# Designing a minibinder against a Spiruromorpha Helo_like_N domain-containing protein

A lone tyrosine stands among the leucines, phenylalanines and arginines of this binding site. It belongs to the target, a Helo_like_N domain-containing protein from Spiruromorpha, which an 85-residue minibinder meets mainly through its first and third helices. All structures here are models, and every effect on binding comes from calculation rather than experiment.

Target sequence: MVVGEIKERLYISEPNGAYAIECSNSRTLRFLLTKLLTISSFICAATTNISTATYYLQKQITKTSEKINLLIRSIGSLQPECEMAYDLNEELEMNQLRLFTFKYRLAAIYDVTFPTPSVR

Starting binder: QSKETTIAILDILDDAEEELEKLIREYKKAKDEKSREAVIRKIKELEDDLIEELEKKGLDKYVSPEDLRKFFKNVIEDLRELIKQ

Mutations are always in the binder. Each design is made from the baseline, the best design so far, and compared with it.

## The N-terminus and the middle of helix 1

Design 1, p.Gln1Ser/p.Lys3Pro/p.Thr6Ser/p.Glu21Arg, is predicted to impair binding severely. Both serines hydrogen-bond to target Thr48, but the binder's tip loses much of its hold on Thr52 and Ala53. Binder Arg21 exchanges target Leu32 for Leu97 and brings positive charge near Arg98. Either region could be responsible, and the starting binder remains the baseline.

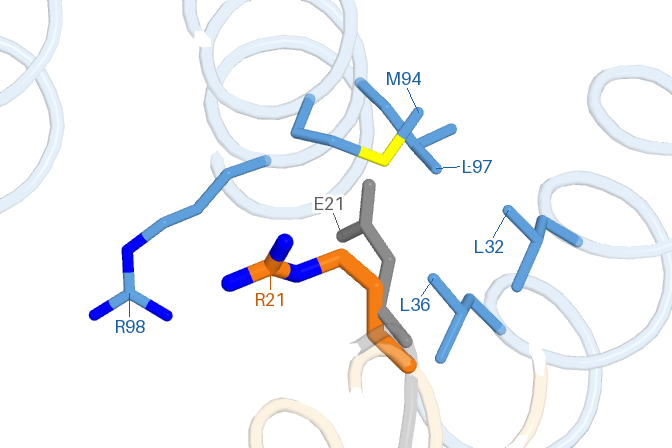
Binder p.Glu21Arg near target Leu32, Met94 and Leu97, with the old side chain gray, the new one orange and target residues blue. Here and below, any dashes link polar atoms that lie close in one sampled model; the description keeps to bonds found in a majority of the models.

Design 2, p.Asp11Glu/p.Glu18Leu, comes out ahead in the prediction. Binder Glu11 still rests against target Tyr56, while the hydrogen bond to that tyrosine passes from position 11 to binder Asp14. Leu18 gives up a salt bridge with target Arg98 but stays against it, plausibly because an arginine's hydrocarbon stem suits a nonpolar partner. Both mutations enter the baseline.

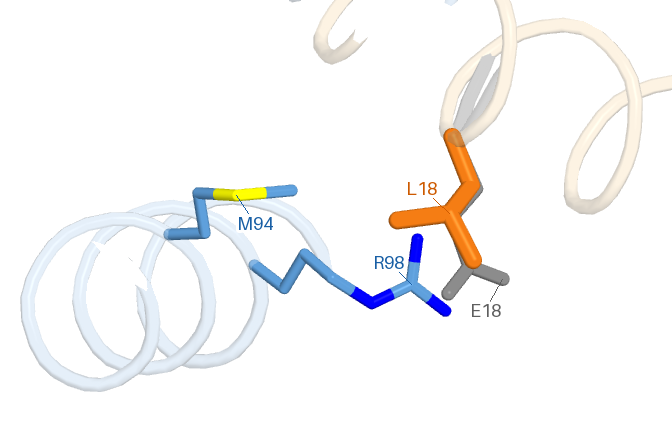
Binder p.Glu18Leu beside target Met94 and Arg98.

Design 3, p.Glu11Gln/p.Asp14Gln/p.Glu17Trp/p.Glu21Gln, is a far poorer predicted binder. The model cannot place it reliably, so its contacts are unknown. In the baseline, binder Asp14 hydrogen-bonds to target Tyr56 and Glu17 pairs with Arg105. Stripping acids from a helix that faces arginines may cost charge complementarity, and tryptophan may also be too bulky.

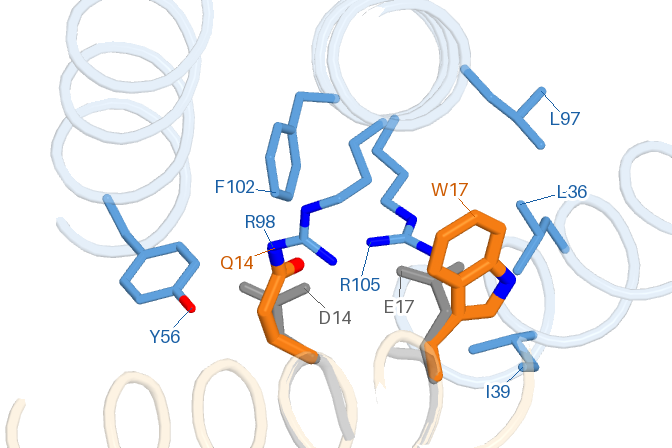
Binder p.Glu17Trp/p.Asp14Gln, laid onto the baseline's pose, near target Tyr56, Arg98 and Arg105.

## Helices 1 and 3 along the nonpolar surface

For design 4, p.Lys3Val/p.Leu13Ala/p.Leu20Tyr/p.Asp78Gln, the predicted effect is strongly negative. Neutral binder Gln78 keeps target Phe31 but loses the salt bridge to Lys35, and Val3 only grazes Thr52. Ala13 still reaches target Ile43. Binder Tyr20 gains target Leu32 and Leu36, yet its neighbor Glu21 leaves Leu32 and Met94, suggesting that the ring displaces existing contacts.

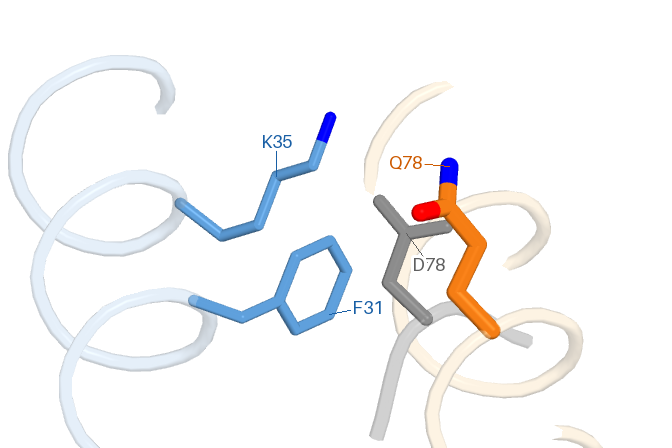
Binder p.Asp78Gln beside target Phe31 and Lys35, with the old binder laid onto the new pose.

Design 5, p.Gln1Thr/p.Lys3Pro/p.Leu10Tyr/p.Ile43Leu, is predicted to strengthen binding. Binder Tyr10 keeps the leucine's contacts with target Ala53 and Tyr56, extends to Ile43 and Leu57, and hydrogen-bonds to Thr47. A hydroxyl-tipped ring seems suited to this nonpolar patch with a polar edge, though its share of the gain is untested. Thr1 and Pro3 retain the hold on target Thr48, Asn49 and Thr52, while binder Leu43 stays off the interface. All four are carried forward.

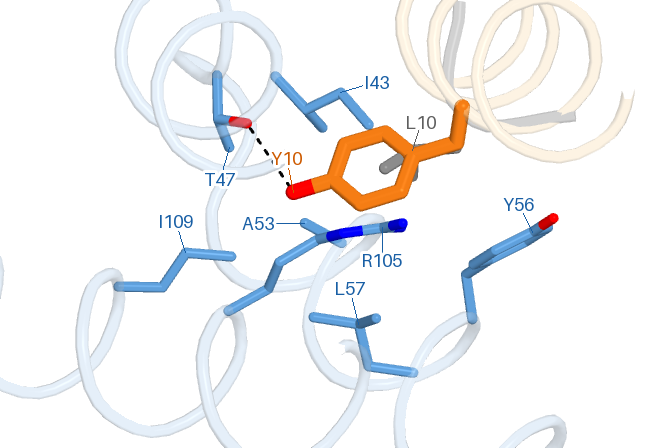
Binder p.Leu10Tyr among target Ile43, Thr47, Ala53, Tyr56 and Leu57.

Design 6, p.Pro3Lys/p.Thr6Asn/p.Tyr10Leu/p.Glu21Ile, leaves predicted binding about level. Binder Leu10 reaches less of the target than tyrosine does, but Asn6 hydrogen-bonds to the backbone of target Thr48 and Asn49, and Ile21 adds Leu36. Binder Glu17 switches its salt bridge from Arg105 to Arg98. Gains and losses may cancel, and the baseline stays.

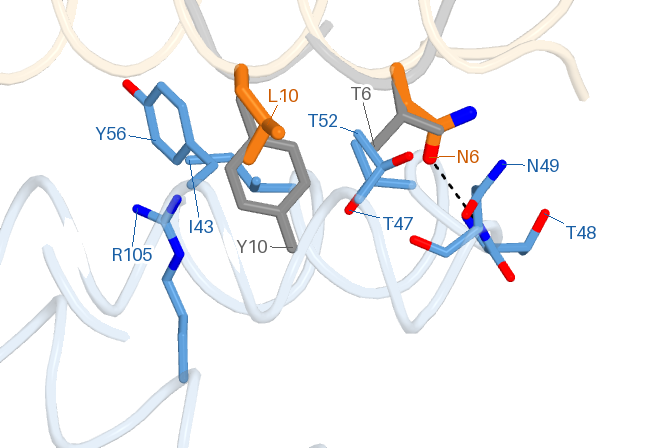
Binder p.Tyr10Leu/p.Thr6Asn near target Thr47, Thr48, Asn49 and Tyr56.

Design 7, p.Ile7Ala/p.Glu21Ile/p.Ile24Pro/p.Asp67Pro, falls far behind in the prediction. No trustworthy complex emerges. In the baseline, binder Ile7 meets target Thr52, Ile24 covers Phe31 and Leu32, and Asp67 lies against Phe42. Proline lacks the backbone hydrogen that a helix needs, so Pro24, well inside helix 1, is a likely culprit. Ile21 is less suspect, being tolerated in design 6.

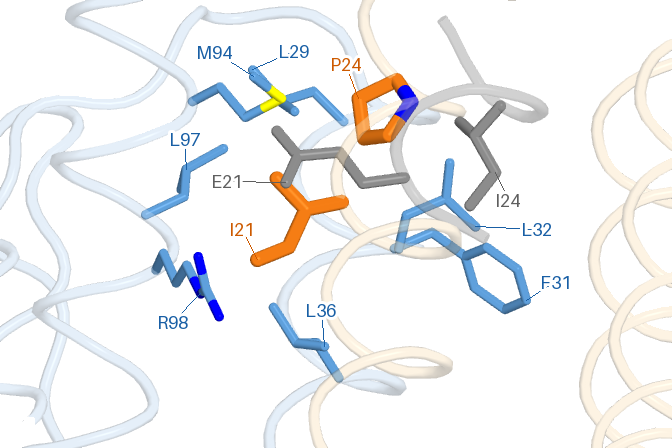
Binder p.Glu21Ile/p.Ile24Pro near target Phe31, Leu32 and Met94.

## Around target Arg105 and Lys35

Design 8, p.Ser2Val/p.Asp14Thr/p.Glu17Ile/p.Leu82Met, is predicted to weaken binding greatly. Its placement is too uncertain to read contacts from. Binder Asp14 and Glu17 both form salt bridges with target Arg105 in the baseline, which neither threonine nor isoleucine can do. That loss looks more serious than changing peripheral Ser2 or keeping position 82 nonpolar.

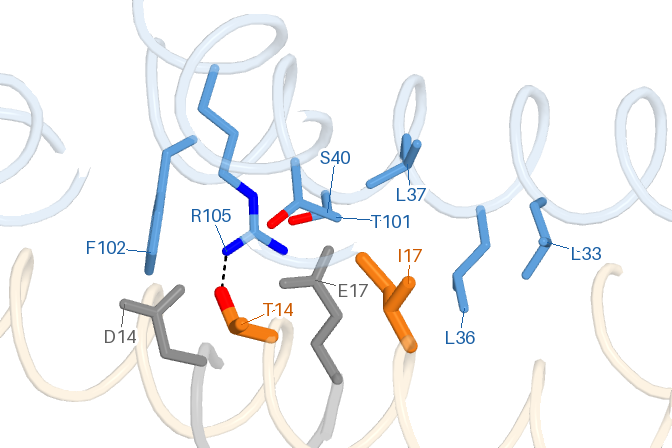
Binder p.Glu17Ile/p.Asp14Thr near target Leu36, Phe102 and Arg105.

Design 9, p.Glu17Leu/p.Lys28Tyr/p.Lys29Phe/p.Gln85His, is a much poorer predicted binder. Binder Leu17 preserves the contacts with target Leu36 and Ile39 but cannot pair with Arg105. Phe29 forfeits the salt bridge to target Glu90, Tyr28 moves its hydrogen bond from target Thr28 to Asn25, and His85 finds no lasting partner. The nonpolar replacements apparently return too little for the lost charges.

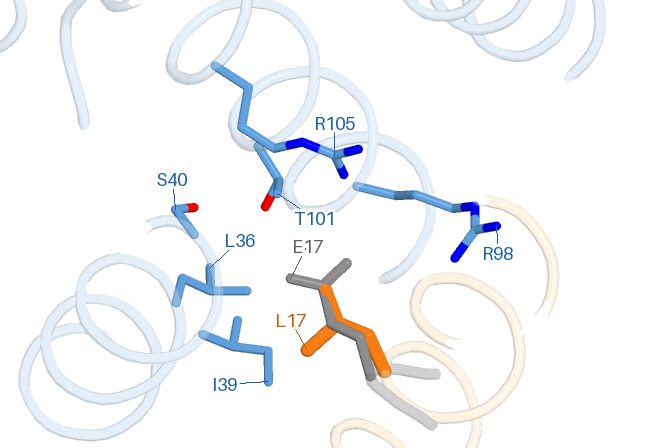
Binder p.Glu17Leu beside target Leu36, Ile39 and Arg105.

Design 10, p.Ser2Thr/p.Glu21Ile/p.Phe71Gln/p.Asn74Tyr, is predicted to impair binding heavily. Binder Phe71 spans target Lys35, Thr38, Ile39 and Phe42, whereas polar Gln71 only brushes Thr38 and Ile39. Tyr74 loses the asparagine's hydrogen bond to Lys35, so helix 3 probably loosens. Ile21 keeps only target Met94 here, and Thr2 remains marginal.

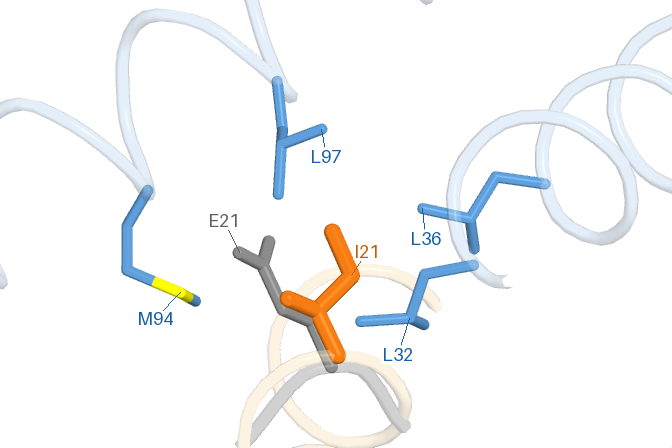
Binder p.Glu21Ile near target Leu32, Leu36 and Met94.

## The far end of helix 1 and the patch near target Ile39

For design 11, p.Leu13Phe/p.Arg25Phe/p.Lys28Phe/p.Leu82Met, the predicted effect is positive. Binder Phe13 adds target Ile39 to the existing Ile43 contact. Phe25 surrenders salt bridges with target Glu90 and Glu93 but lies across Thr28, Leu32, Glu90 and Met94. Phe28 trades a hydrogen bond for broad contact with target Arg27, Thr28 and Phe31, while Met82 keeps the leucine's partners. Wider nonpolar coverage may explain the gain, and all four join the baseline.

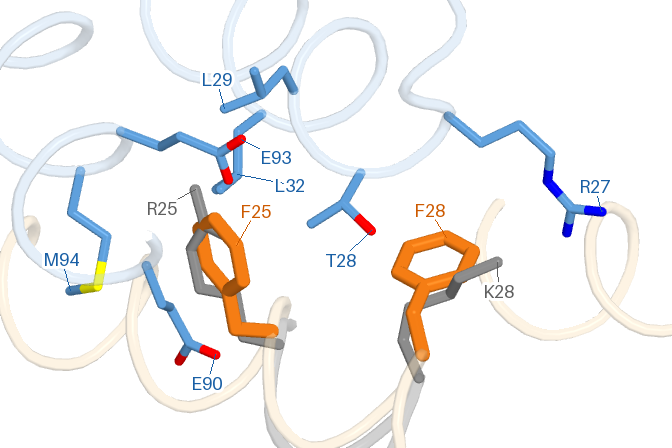
Binder p.Arg25Phe/p.Lys28Phe near target Arg27, Thr28, Leu32, Glu90 and Met94.

Design 12, p.Pro3Lys/p.Leu18Glu/p.Phe25Arg/p.Phe28Leu, makes little predicted difference. Binder Arg25 touches the same residues as phenylalanine and restores the salt bridges to target Glu90 and Glu93. This may offset Leu28 reaching only target Thr28 and Glu18 scarcely meeting Arg98. Lys3, like proline, rests on target Thr52. The baseline is retained.

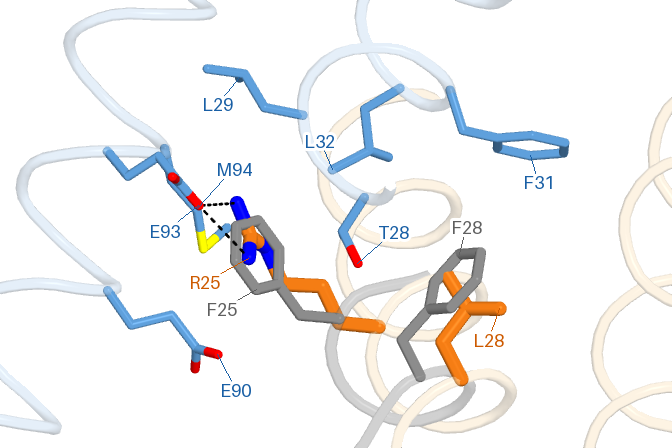
Binder p.Phe25Arg/p.Phe28Leu near target Thr28, Phe31, Glu90 and Glu93.

Design 13, p.Phe13Glu/p.Asp14Gly, comes out far behind in the prediction. Binder Glu13 loses target Ile39 and puts a charge against nonpolar Ile43. Gly14 abandons the aspartate's hydrogen bond to target Tyr56, salt bridge to Arg98 and contact with Phe102. Glycine also tends to destabilize helices, so both mutations plausibly contribute.

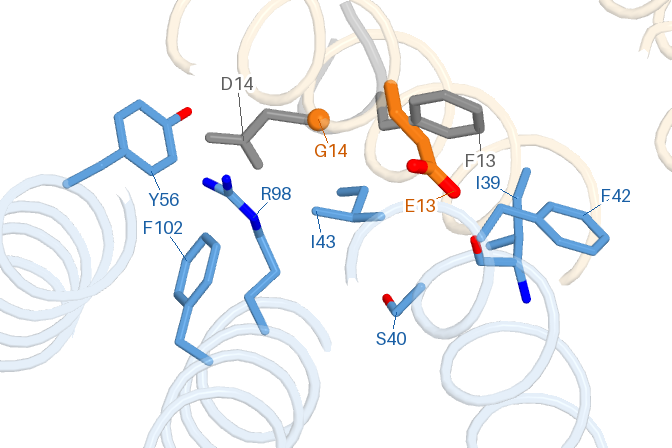
Binder p.Phe13Glu/p.Asp14Gly near target Ile39, Ile43, Tyr56, Arg98 and Phe102.

## Facing target Leu32, Met94 and Arg98

Design 14, p.Asp14Glu/p.Glu17Asn/p.Leu20Ile/p.Phe25Leu, is predicted to weaken binding sharply. Binder Glu14 keeps target Arg98 and Phe102 but misses the Tyr56 hydrogen bond. The shorter, neutral Asn17 loses Ile39 and the Arg105 salt bridge. Leu25 retains only target Met94, and Ile20 is as marginal as its predecessor. Side-chain length may therefore matter alongside charge.

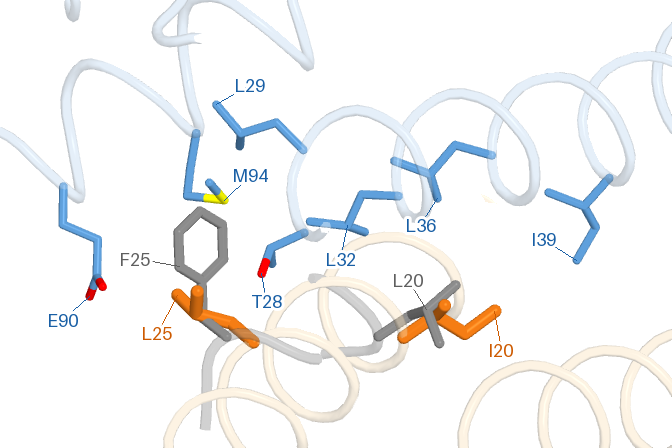
Binder p.Phe25Leu/p.Leu20Ile near target Leu32, Leu36, Ile39 and Met94.

Design 15, p.Phe25Thr/p.Phe71Gln, is a poorer predicted binder. Binder Thr25 only skims the surface that phenylalanine covers, and Gln71 keeps just a faint contact with target Thr38. New salt bridges, from binder Asp14 to target Arg105 and from Glu21 to Arg98, apparently cannot make up for removing both rings.

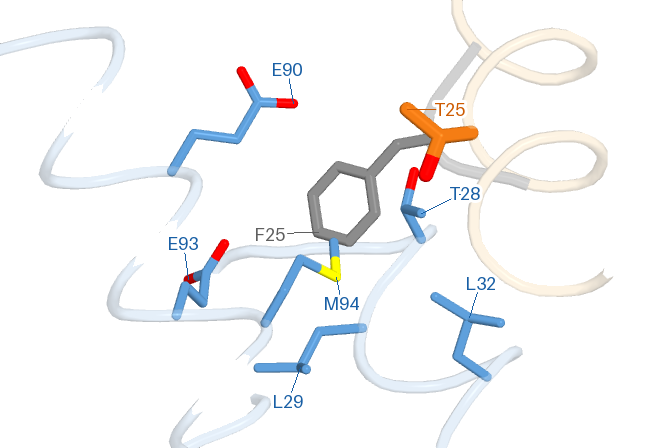
Binder p.Phe25Thr near target Thr28, Leu32, Glu90 and Met94.

For design 16, p.Thr6Val/p.Tyr10Thr/p.Leu18His/p.Glu21Arg, the predicted effect is large and negative. The model finds no dependable arrangement of the two chains. Binder Thr10 is probably too short to span target Ile43 to Leu57 as tyrosine does, and Arg21 may repel Arg98. The roles of Val6, at the position facing target Thr52, and His18, at the one facing Arg98, are unresolved.

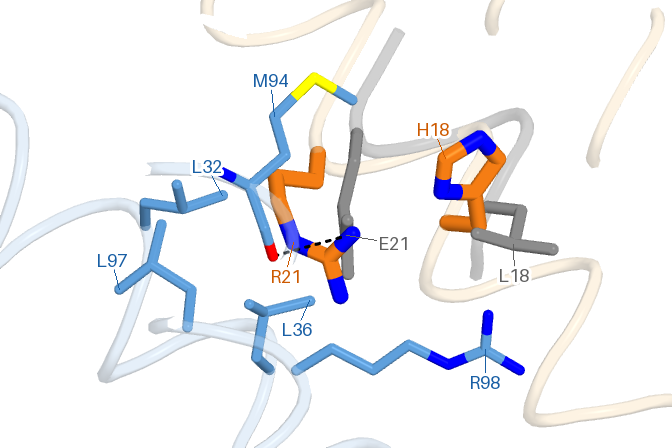
Binder p.Glu21Arg/p.Leu18His near target Leu32, Met94 and Arg98.

Design 17, p.Asp14His/p.Glu17Lys/p.Ile24Lys/p.Asp78Phe, is predicted to impair binding drastically. Its position on the target is uncertain, so only the baseline offers clues. The mutations remove the acids paired with target Arg98, Arg105 and Lys35. They also put a lysine where it could repel Arg105, and another where binder Ile24 covers nonpolar Phe31 and Leu32.

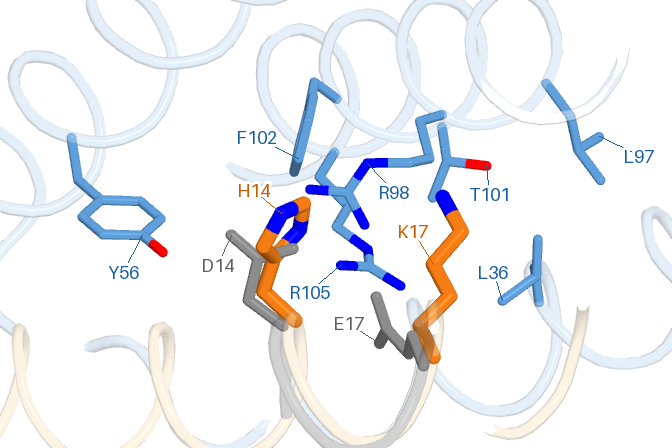
Binder p.Asp14His/p.Glu17Lys, laid onto the baseline's pose, near target Tyr56, Arg98 and Arg105.

Design 18, p.Leu18Val/p.Phe25Ser, is about even with the baseline in the prediction and is not adopted. Binder Val18 hardly reaches target Arg98, and Ser25 only grazes Thr28 and Met94. The salt bridges gained in design 15 appear again and may compensate. Since a small polar residue is tolerated at position 25 here, the loss in design 15 more likely stems from Gln71.

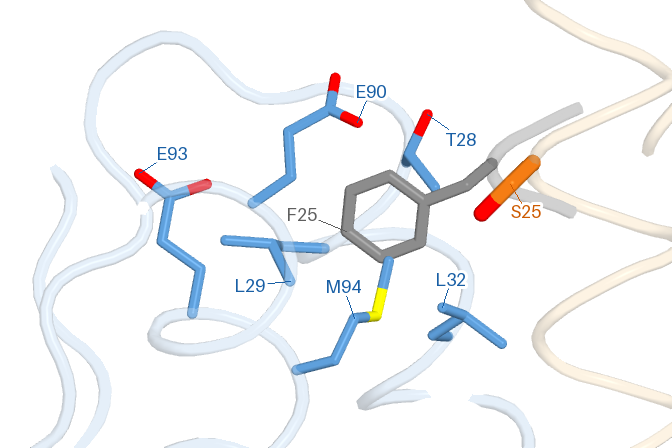
Binder p.Phe25Ser near target Thr28, Leu32, Glu90 and Met94.

## The complex as a whole

The best overall is design 11, which also carries the mutations of designs 2 and 5. It is a far better predicted binder than the starting sequence, and its interface is modelled with confidence.

Final binder: TSPETTIAIYEIFDDAELELEKLIFEYFKAKDEKSREAVIRKLKELEDDLIEELEKKGLDKYVSPEDLRKFFKNVIEDLREMIKQ

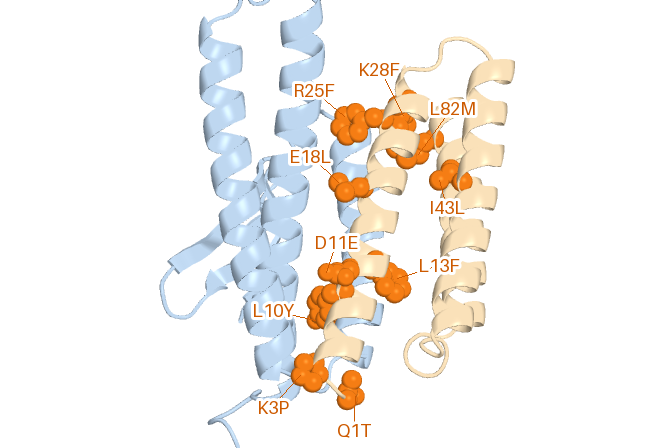
The final complex, with the target pale blue, the binder pale orange and side chains that differ from the start as orange spheres.

## What the target wants

The predictions favor acidic side chains facing the target's basic residues. Binder Asp14 serves target Tyr56, Arg98 and Phe102, while Glu17 lies along Leu36 and Ile39 and pairs with Arg105. Every design replacing either is predicted to bind much more weakly, although each carries other mutations too. Binder Asp78 and Asn74 supply polar partners for target Lys35.

Around these, the predictions favor substantial nonpolar side chains: binder Phe71 against target Ile39 and Phe42, Phe13 against Ile39 and Ile43, and Ile24 against Phe31 and Leu32. Tyr10 covers the patch by target Tyr56 well, though leucine is tolerated there alongside other changes. Binder positions 3, 18, 25 and 28 are more permissive, with position 25 accepting phenylalanine, arginine or serine.

The predictions argue against positive charge at binder positions 17 and 21, charge at 13 and 24, and proline or glycine in the middle of helix 1. They also disfavor trading Phe71 for glutamine, or giving up the acid at position 17 for a purely nonpolar contact.